# Tuning a nanobody against a DUF488 family protein

The nanobody in this study covers a mixed surface on a DUF488 family protein from Bacillota. One side is a helix with small, exposed nonpolar side chains. Beside it lie a strand tyrosine and loops bearing both aromatic and charged residues. All structures and binding effects described here come from computation, not from measurement.

Target sequence: MDLRIGRVYRDEPAPPGAYRVLVDRLWPRGIRKEDAPWDAWWKDLTPSDALRRWYHQDPEGRWDGFRRRYREELDALGDEVTAPALAACRRYGTVVLLTAARNPDRSHVPVLRQWLIERLGEAAGA

Starting nanobody: EVQLVESGGGVVQPGGSLRLSCVASRIGYAMPQMAWYRQTPGNQRDWLATILLRGPTVYADSVKGRFTVSRDNAKNTVYLQMNSLRPEDTALYYCRDYFGNYWGQGTLVTVSS

Folding the sequences together gives this model.
Amino acid sequence: MDLRIGRVYRDEPAPPGAYRVLVDRLWPRGIRKEDAPWDAWWKDLTPSDALRRWYHQDPEGRWDGFRRRYREELDALGDEVTAPALAACRRYGTVVLLTAARNPDRSHVPVLRQWLIERLGEAAGA
Amino acid sequence: EVQLVESGGGVVQPGGSLRLSCVASRIGYAMPQMAWYRQTPGNQRDWLATILLRGPTVYADSVKGRFTVSRDNAKNTVYLQMNSLRPEDTALYYCRDYFGNYWGQGTLVTVSS
């Protein structure tokens, strides 16, 4: 299982058979839905509007709290939201999580990636 | 405005088969991500399958091997072929367009002897 993080607009082509997924809550500027370079949009797995607004009031002071609260939101999601994403990860060998964030390493996407890894590992545990 | 219309539901005996259709009208794009769901009264909707414009279809474990999704892009249509139907497959079946976040009205499938 290979979960990668990439940027909308400037990423290298994914390997054949890779599943490209938009993981931003807002649709990226300048991309029509007809022309989207991704296969799916996982809007429901993104941080809530309330959490995003809370974080942006003090990004430097609230970064640790943001990550913790976002993880709590993910843990609270029901199977009707999470099952399609987990099944896609198991079906595709490579999944690319796409974000328009300028610095993907300082975004919600690493938290989502780690959460997916843990959920996929738990299902595979003996 | 996109409209999704499911059809093909009905009453069938256990072990029987049905084919559902989902026709999209006024859709301005090639339906890059479509899905089938079902719902019984009082319960959350269950995801069944996701079909993409390209790449393998993904199925829920509960229907893998029994249900098959296909598409006819010239008709803007997605199909759900249901075989070996069981009473627990009784539900209202919906298609969904993820990109536009549109849902159909549903078509009822009843599996009963």
């Amino acid at each position: 299982m290979d979960l990668r993080i990439g940027r909308v607009y400037r990423d290298e082509p994914a390997p054949p058979g890779a599943y490209r997924v938009l993981v931003d809550r807002l649709w990226p500027r300048g991309i029509r839905k007809e022309d989207a370079p991704w296969d799916a949009w996982w809007k429901d797995l993104t941080p809530s509007d309330a959490l995003r607004r809370w974080y942006h009031q003090d990004p430097e002071g609230r970064w640790d709290g943001f990550r913790r609260r976002y993880r709590e939101e993910l843990d609270a999601l029901g199977d009707e939201v999470t099952a399609p994403a987990l099944a896609a990860c198991r079906r595709y060998g490579t999944v690319v999580l796409l974000t328009a964030a300028r610095n993907p390493d300082r975004s919600h996407v690493p938290v989502l990636r780690q959460w997916l890894i843990e959920r996929l590992g738990e299902a595979a545990g003996a | 405005e996109v409209q999704l219309v499911e059809s093909g539901g009905g009453v069938v005996q256990p072990g029987g088969s049905l084919r559902l259709s989902c026709v999209a009208s006024r859709i301005g794009y090639a339906m890059p991500q479509m899905a089938w769901y079902r719902q019984t009264p009082g319960n959350q909707r269950d995801w069944l399958a996701t079909i993409l414009l390209r790449g393998p279809t993904v199925y829920a474990d509960s229907v893998k091997g029994r249900f098959t999704v296909s598409r006819d892009n010239a008709k803007n249509t997605v199909y759900l072929q249901m075989n070996s139907l069981r009473p627990e497959d009784t539900a209202l079946y919906y298609c969904r367009d993820y990109f536009g976040n549109y849902w159909g009205q549903g078509t009822l499938v009843t599996v009963s002897s």

Residues are numbered sequentially along each chain, not by an antibody scheme. At the start, the binder's framework Trp47 lies on target Ala83, Pro84 and Ala87, and its CDR2 loop spans that helix and target Tyr19 and Asp39. CDR1 and CDR3 meet the target's loops. Each variant is built on and compared with the reference, the best design up to that point.

## Variant 1: Gln33→Pro and Pro56→Val

Binder Gln33, in CDR1, rests on target Ala40 and hydrogen bonds to the backbone of Trp41. Binder Pro56, in CDR2, lies against target Arg91 and Tyr92, with a backbone hydrogen bond to the latter.

The pair is predicted to destabilize the complex greatly, and no reliable binding arrangement emerges. Proline cannot supply glutamine's side-chain hydrogen bond, which may matter, although either substitution could be responsible.

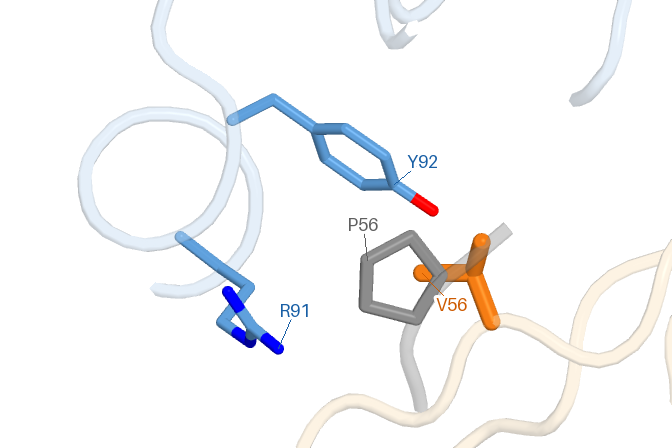
Pro56→Val near target Arg91 and Tyr92, overlaid on the reference pose, with the old side chain in gray, the new one in orange and target residues in blue. Throughout, dashed lines are the polar contacts of just the one model drawn; the discussion ignores those that don't recur across predictions.

## Variant 2: Pro56→Tyr and Arg96→Gln

An aromatic ring replaces the proline next to target Arg91 and Tyr92. In CDR3, binder Arg96, which only grazes target Asp44, loses its charge.

These changes are computed to be strongly unfavorable, leaving the nanobody's placement uncertain. A rigid ring may fit poorly at position 56, or the charge near Asp44 may be missed.

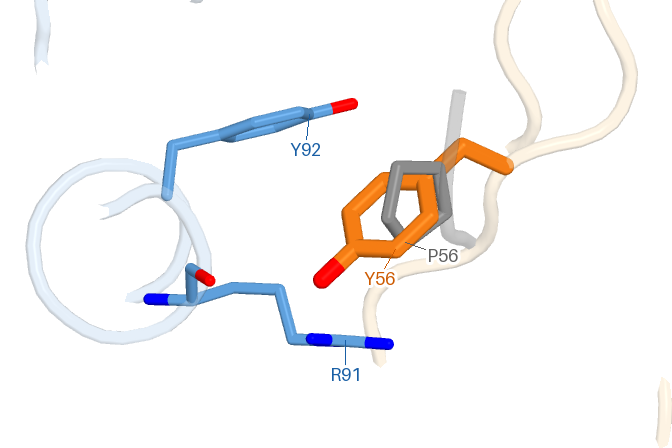
Pro56→Tyr overlaid on the reference pose, with target Arg91 and Tyr92.

## Variant 3: Gly28→Asn and Gln33→Val

Binder Gly28, in CDR1, has no lasting contact with the target, whereas Gln33 engages target Ala40 and Trp41.

A large destabilization is predicted, with no dependable model of the complex. Valine is short and nonpolar, so it probably cannot serve the target backbone as glutamine does. Losing glycine's flexibility could also contribute.

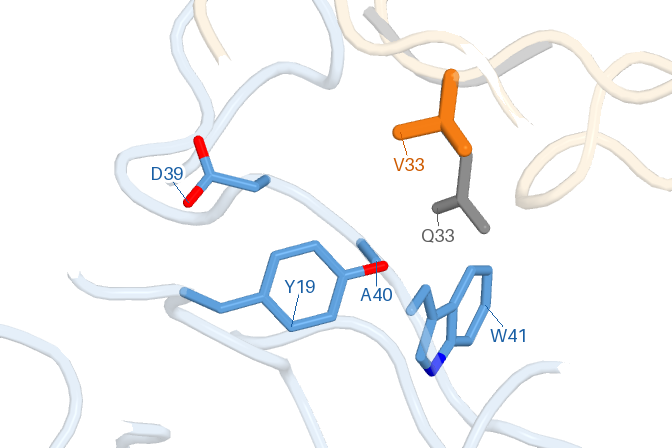
Gln33→Val overlaid on the reference pose, with target Tyr19, Asp39, Ala40 and Trp41.

## Variant 4: Tyr29→Ile and Val58→Phe

Binder Tyr29, in CDR1, makes no consistent target contact. Val58, in CDR2, sits against Ala87, Ala88 and Arg91 on the target helix.

The combination is computed to be highly unfavorable, and its docking is unresolved. Alanines let a partner approach the helix closely, so a phenyl ring may lack room where valine fits.

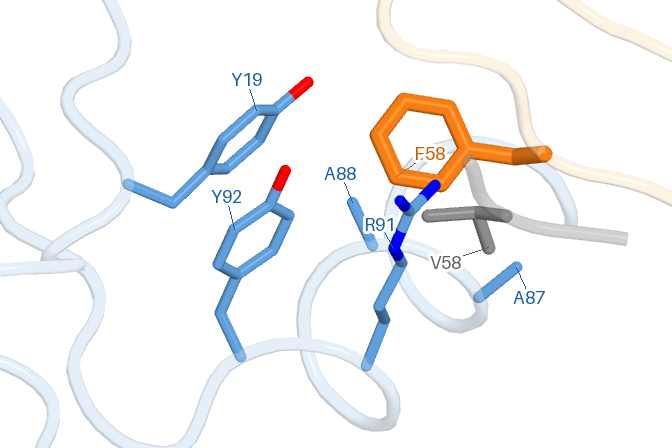
Val58→Phe with target Ala87, Ala88, Arg91 and Tyr92.

## Variant 5: Gln33→Ile and Pro56→Val

Branched nonpolar side chains replace both the binder glutamine at target Ala40 and Trp41 and the proline at target Arg91 and Tyr92.

Together they are predicted to destabilize the complex severely, and no trustworthy pose results. Isoleucine is near glutamine in size but lacks its amide, hinting that polarity matters at position 33. The accompanying valine clouds that reading.

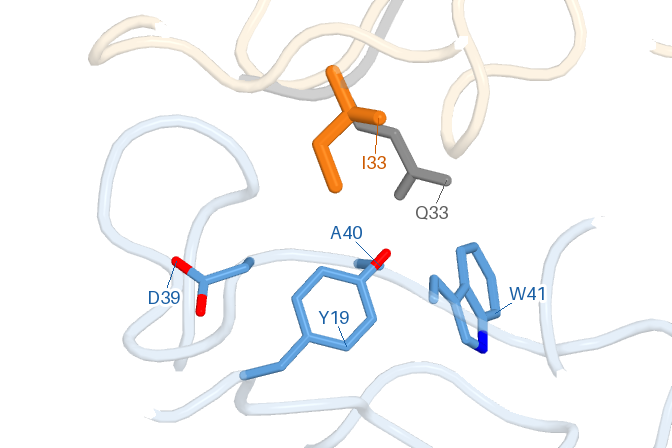
Gln33→Ile overlaid on the reference pose, with target Tyr19, Asp39, Ala40 and Trp41.

## Variant 6: Tyr29→Arg and Val58→Arg

Arginine goes in at binder Tyr29, which lacks a regular target partner, and at Val58, which faces target Ala87, Ala88 and Arg91.

The effect is computed to be very unfavorable, with no well-defined placement. Like phenylalanine, arginine may be too large for position 58, and it brings positive charge toward Arg91. Both of those variants also remove Tyr29, however.

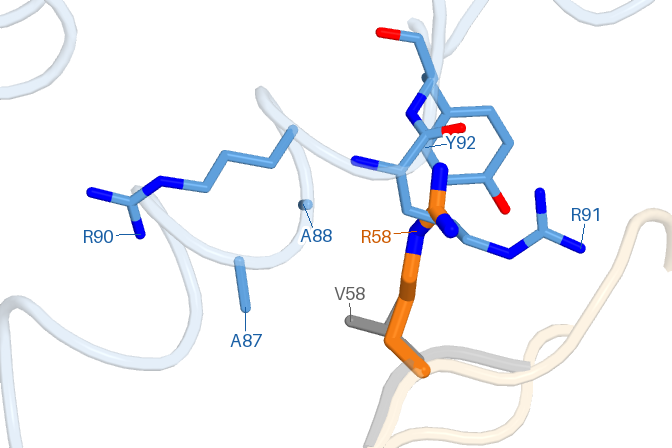
Val58→Arg with target Ala87, Ala88, Arg90 and Arg91.

## Variant 7: Pro32→His and Pro56→Arg

Binder Pro32, in CDR1, just brushes target Asp39, while Pro56 contacts target Arg91 and Tyr92.

This pair is predicted to stabilize the complex greatly, and it becomes the reference. His32 lies against target Lys33. Arg56 forms a salt bridge with Asp39, hydrogen bonds to the backbone of Gly17 and Ala18, and rests on Tyr19 and Tyr92. Binder Thr57 also gains backbone hydrogen bonds to target Arg91 and Tyr92.

Arginine plausibly suits this spot because its long stem can lie along aromatic rings while its charged tip reaches oxygen atoms beyond. His32 may share the credit.

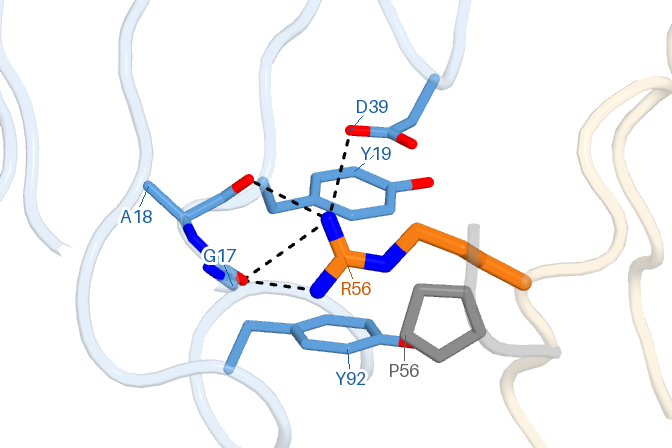
Pro56→Arg with target Gly17, Ala18, Tyr19, Asp39 and Tyr92, the earlier binder overlaid on the variant's pose.

## Variant 8: Leu52→Tyr and Tyr98→Arg

Binder Leu52, in CDR2, nestles against target Tyr19, Asp39 and Ala40. Tyr98, in CDR3, lightly touches target Asp44 and Pro84.

The substitutions are computed to be strongly unfavorable and yield no convincing arrangement. Tyrosine may crowd the space that leucine fills, though Arg98 cannot be excluded as the cause.

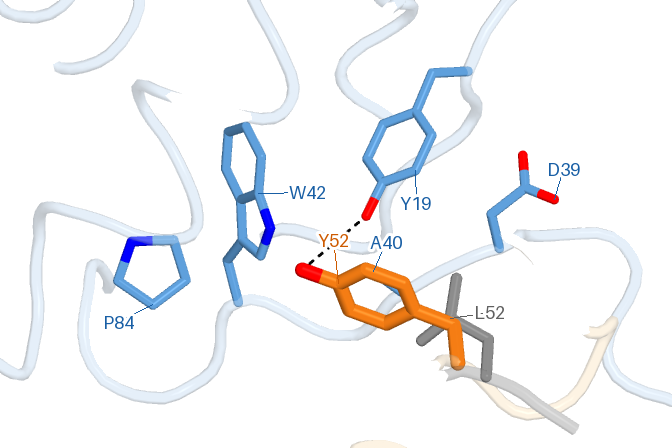
Leu52→Tyr with target Tyr19, Asp39 and Ala40.

## Variant 9: Arg56→Lys and Arg96→His

Both binder arginines form salt bridges in the reference, Arg56 with target Asp39 and Arg96 with target Asp44.

The computed effect is roughly neutral, so the reference stands. Lys56 keeps the salt bridge and the contacts with Tyr19 and Tyr92, but not the bonds to the Gly17 and Ala18 backbone. His96 disengages, while binder Tyr98 gains contacts with target Trp41 and Lys43. A long, positive side chain seems sufficient at position 56, and Tyr98 may offset what is lost.

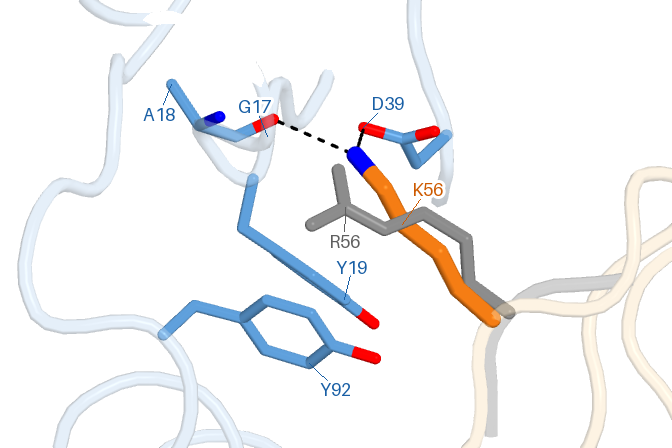
Arg56→Lys with target Gly17, Ala18, Tyr19, Asp39 and Tyr92.

## Variant 10: Val58→Trp and Phe99→Ile

Binder Val58 now touches target Ala87 and Ala88. Phe99, in CDR3, lies against target Trp27, Lys33 and Trp41.

The complex is predicted to be heavily destabilized, and its geometry is uncertain. Tryptophan continues the pattern of bulky residues faring poorly at position 58, suggesting tight space against the helix, though it is not tested alone.

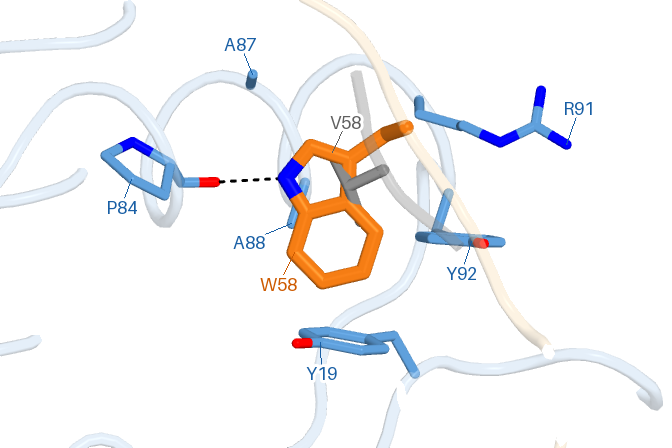
Val58→Trp with target Pro84, Ala87, Ala88 and Arg91.

## Variant 11: Gln33→Tyr and Arg54→Val

Binder Gln33 still contacts target Ala40 and the Trp41 backbone. Arg54, in CDR2, only skims target Ala36 and Trp38.

This variant is computed to be very unfavorable, without a credible docked structure. Tyrosine can hydrogen bond, but its stiff ring probably cannot put that group where glutamine's amide sits. The part played by Val54 is unknown.

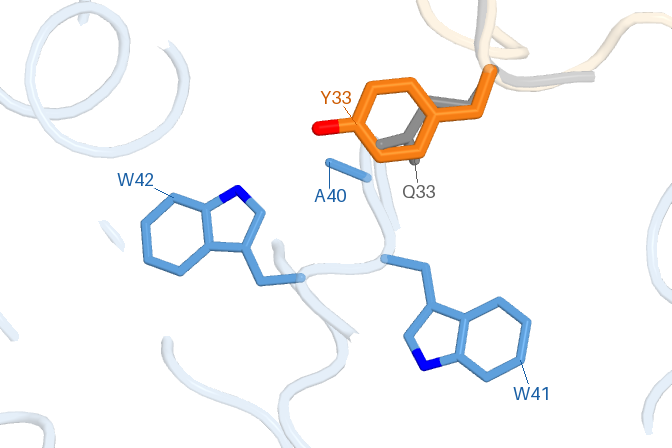
Gln33→Tyr overlaid on the reference pose, with target Ala40, Trp41 and Trp42.

## Variant 12: Leu52→Tyr and Leu53→Pro

Two adjacent CDR2 leucines change. Binder Leu52 contacts target Tyr19, Asp39 and Ala40, and Leu53 is only marginally in touch with target Glu34.

The prediction is a large destabilization. Yet Tyr52 keeps leucine's partners and adds a hydrogen bond to Tyr19, Pro53 grazes Asp39, and the backbone of binder Ala30 bonds to target Lys33. These contacts do not explain the loss; strain from the ring or the proline is possible.

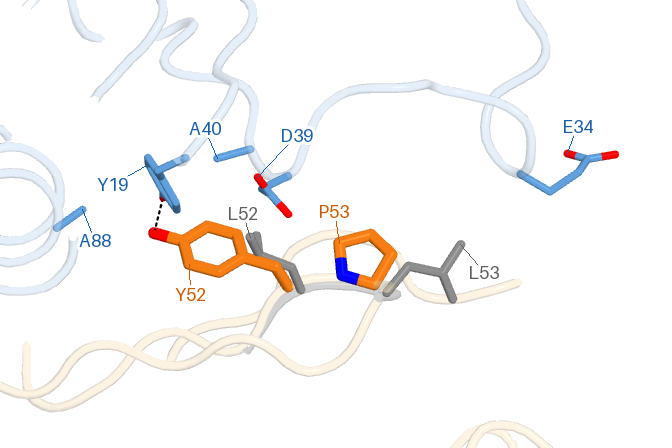
Leu52→Tyr and Leu53→Pro with target Tyr19, Glu34, Asp39 and Ala40.

## Variant 13: Arg54→Gly and Arg56→Ala

Binder Arg54 has only glancing contact with target Ala36 and Trp38. Arg56 pairs with target Asp39 and reaches Gly17, Ala18, Tyr19 and Tyr92.

Shortening both is computed to be strongly unfavorable. Gly54 has no steady partner, and Ala56 scarcely reaches Tyr92, although binder Ala30 gains a backbone bond to target Lys33. Since lysine is tolerated at position 56, lost length and charge there are the likeliest cause.

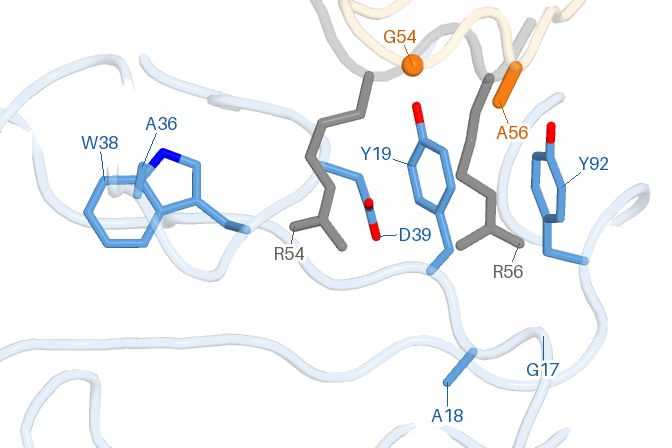
Arg54→Gly and Arg56→Ala with target Gly17, Tyr19, Ala36, Trp38, Asp39 and Tyr92.

## Variant 14: Leu53→Arg and Phe99→Ile

Binder Leu53 sits at the fringe of target Glu34, while Phe99 rests on target Trp27, Lys33 and Trp41.

The two are predicted to stabilize the complex, and this variant becomes the reference. The pose shifts. Ile99 keeps Trp27 and Lys33 but trades Trp41 for Ala40, and Arg53 only brushes Glu34 and Ala36. Binder His32 gains a hydrogen bond to the target Ala36 backbone, and Gln33 bonds to Tyr19 instead of Trp41. Binder Leu52 leaves Ala40, and Arg56 releases Ala18.

The smaller isoleucine may let the nanobody settle differently, and Arg53 may complement the acidic Glu34, but neither effect is isolated. Ile99's presence here also points to Trp58 as the main problem in variant 10.

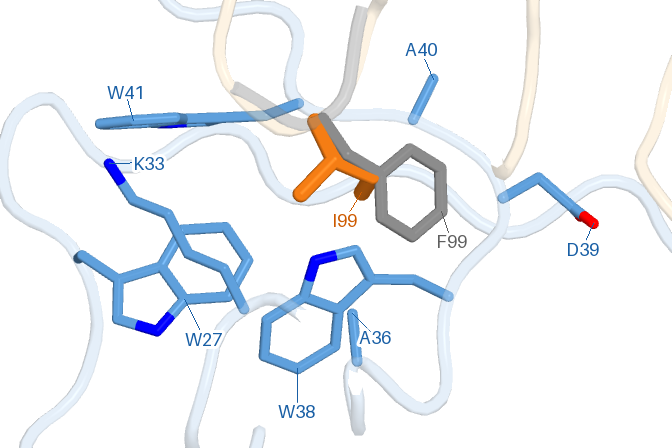
Phe99→Ile with target Trp27, Lys33, Ala40 and Trp41, the earlier binder overlaid on the variant's pose.

## Variant 15: Leu52→Ser and Gly100→Asp

Binder Leu52 now lies against target Tyr19, Asp39 and Tyr92. Gly100, in CDR3, has no persistent contact.

Predicted stability is essentially unchanged, and the reference is kept. Ser52 hydrogen bonds to target Asp39, and Asp100 forms a salt bridge with target Lys33. As the pose shifts, binder Tyr29, Ala30 and His32 also engage that lysine, but His32 loses its bond to Ala36 and Gln33 its bond to Tyr19. Gains and losses appear to cancel.

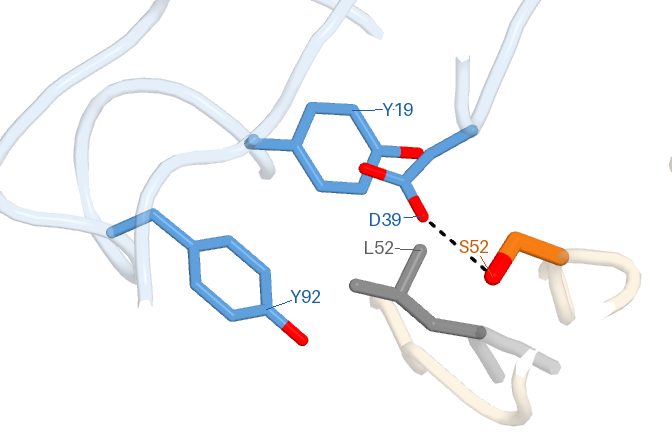
Leu52→Ser with target Tyr19, Asp39 and Tyr92.

## Variant 16: Leu52→Tyr and Asn101→Lys

Tyrosine replaces the binder leucine at target Tyr19, Asp39 and Tyr92. Lysine replaces Asn101, a CDR3 residue in faint contact with target Trp41 and Lys43.

A strongly unfavorable change is computed. Tyr52 hydrogen bonds to Tyr19, but the pose moves, breaking the bonds from binder His32 to Ala36 and from Gln33 to Tyr19. Gln33 returns to the Trp41 backbone. Lys101 lies against target Lys43 and close to Arg25, so repulsion probably contributes, perhaps along with tyrosine's bulk.

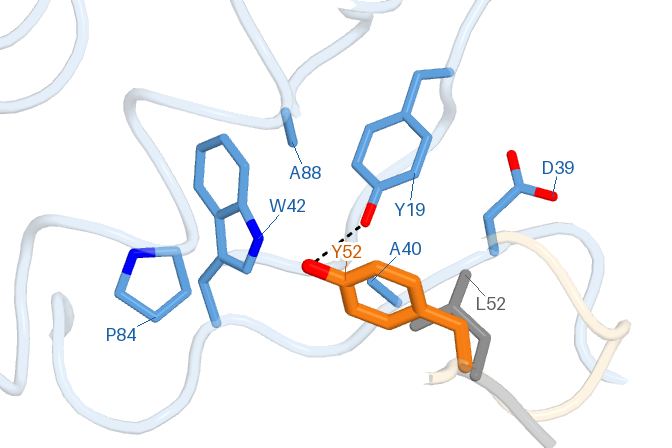
Leu52→Tyr with target Tyr19, Asp39 and Ala40, the earlier binder overlaid on the variant's pose.

## Variant 17: Gln33→Ile and Gly100→Asp

Binder Gln33 hydrogen bonds to target Tyr19, rests on Ala40 and makes a backbone-to-backbone bond with Asp39. Gly100 has no regular partner.

The pair is predicted to destabilize the complex sharply, and no reliable pose is found. Because Asp100 is tolerated in variant 15, the loss of glutamine is the more probable cause.

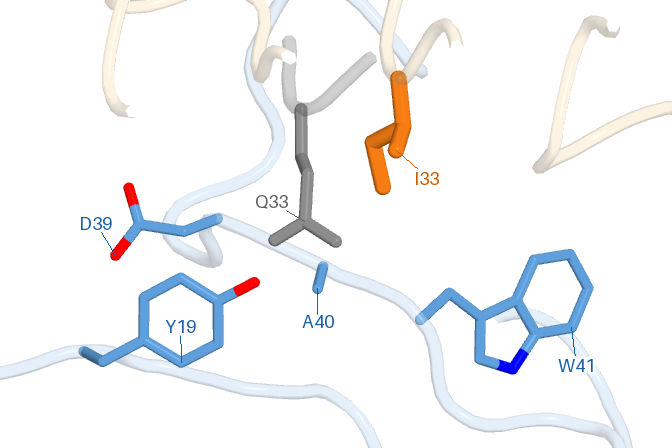
Gln33→Ile with target Tyr19, Asp39, Ala40 and Trp41.

## What the target wants from a binder

The best design is variant 14, which carries Pro32→His, Leu53→Arg, Pro56→Arg and Phe99→Ile. Its modelled interface is well defined, and it is predicted to stabilize the complex far more than the starting nanobody does.

Final nanobody: EVQLVESGGGVVQPGGSLRLSCVASRIGYAMHQMAWYRQTPGNQRDWLATILRRGRTVYADSVKGRFTVSRDNAKNTVYLQMNSLRPEDTALYYCRDYIGNYWGQGTLVTVSS

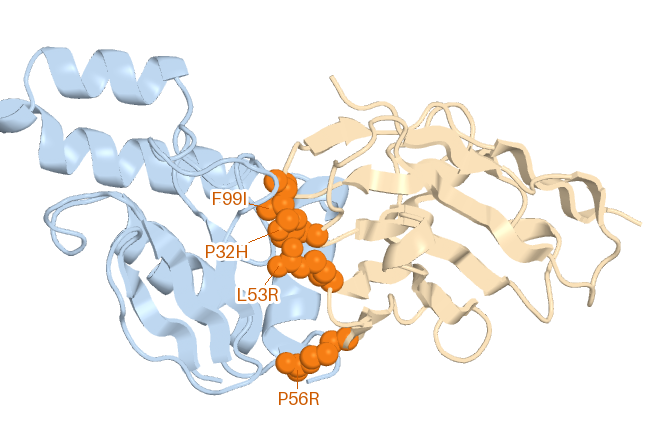
The whole final complex, with the target in pale blue, the binder in pale orange and side chains that differ from the start as orange spheres.

The predictions favor glutamine at binder position 33, where a flexible amide can reach target Tyr19 or the nearby backbone. At position 56 they favor a long, positive side chain alongside target Tyr92. Its exact partners depend on the pose: in the final model Arg56 bonds to the Gly17 backbone and lies near the like-charged Arg91, without the earlier salt bridge to Asp39.

Against the target helix, the favored designs keep a compact Val58 and the framework Trp47, while Tyr37 and Arg45, neither of them varied, engage target Glu80. On the loops, they place His32 by target Glu34 and Ala36, and nonpolar Ile99 on Trp27, Lys33 and Ala40. Binder Tyr98 pairs its backbone with target Trp41. Arg96 forms a salt bridge with Asp44, though that appears replaceable.

The predictions argue against nonpolar or aromatic residues at position 33, bulk at 58, a short side chain at 56, and positive charge at 101, near target Arg25 and Lys43. At position 52, leucine or serine is accommodated, whereas every tyrosine variant is computed to be unfavorable despite the hydrogen bond it can add. Because all substitutions come in pairs, these preferences remain inferences.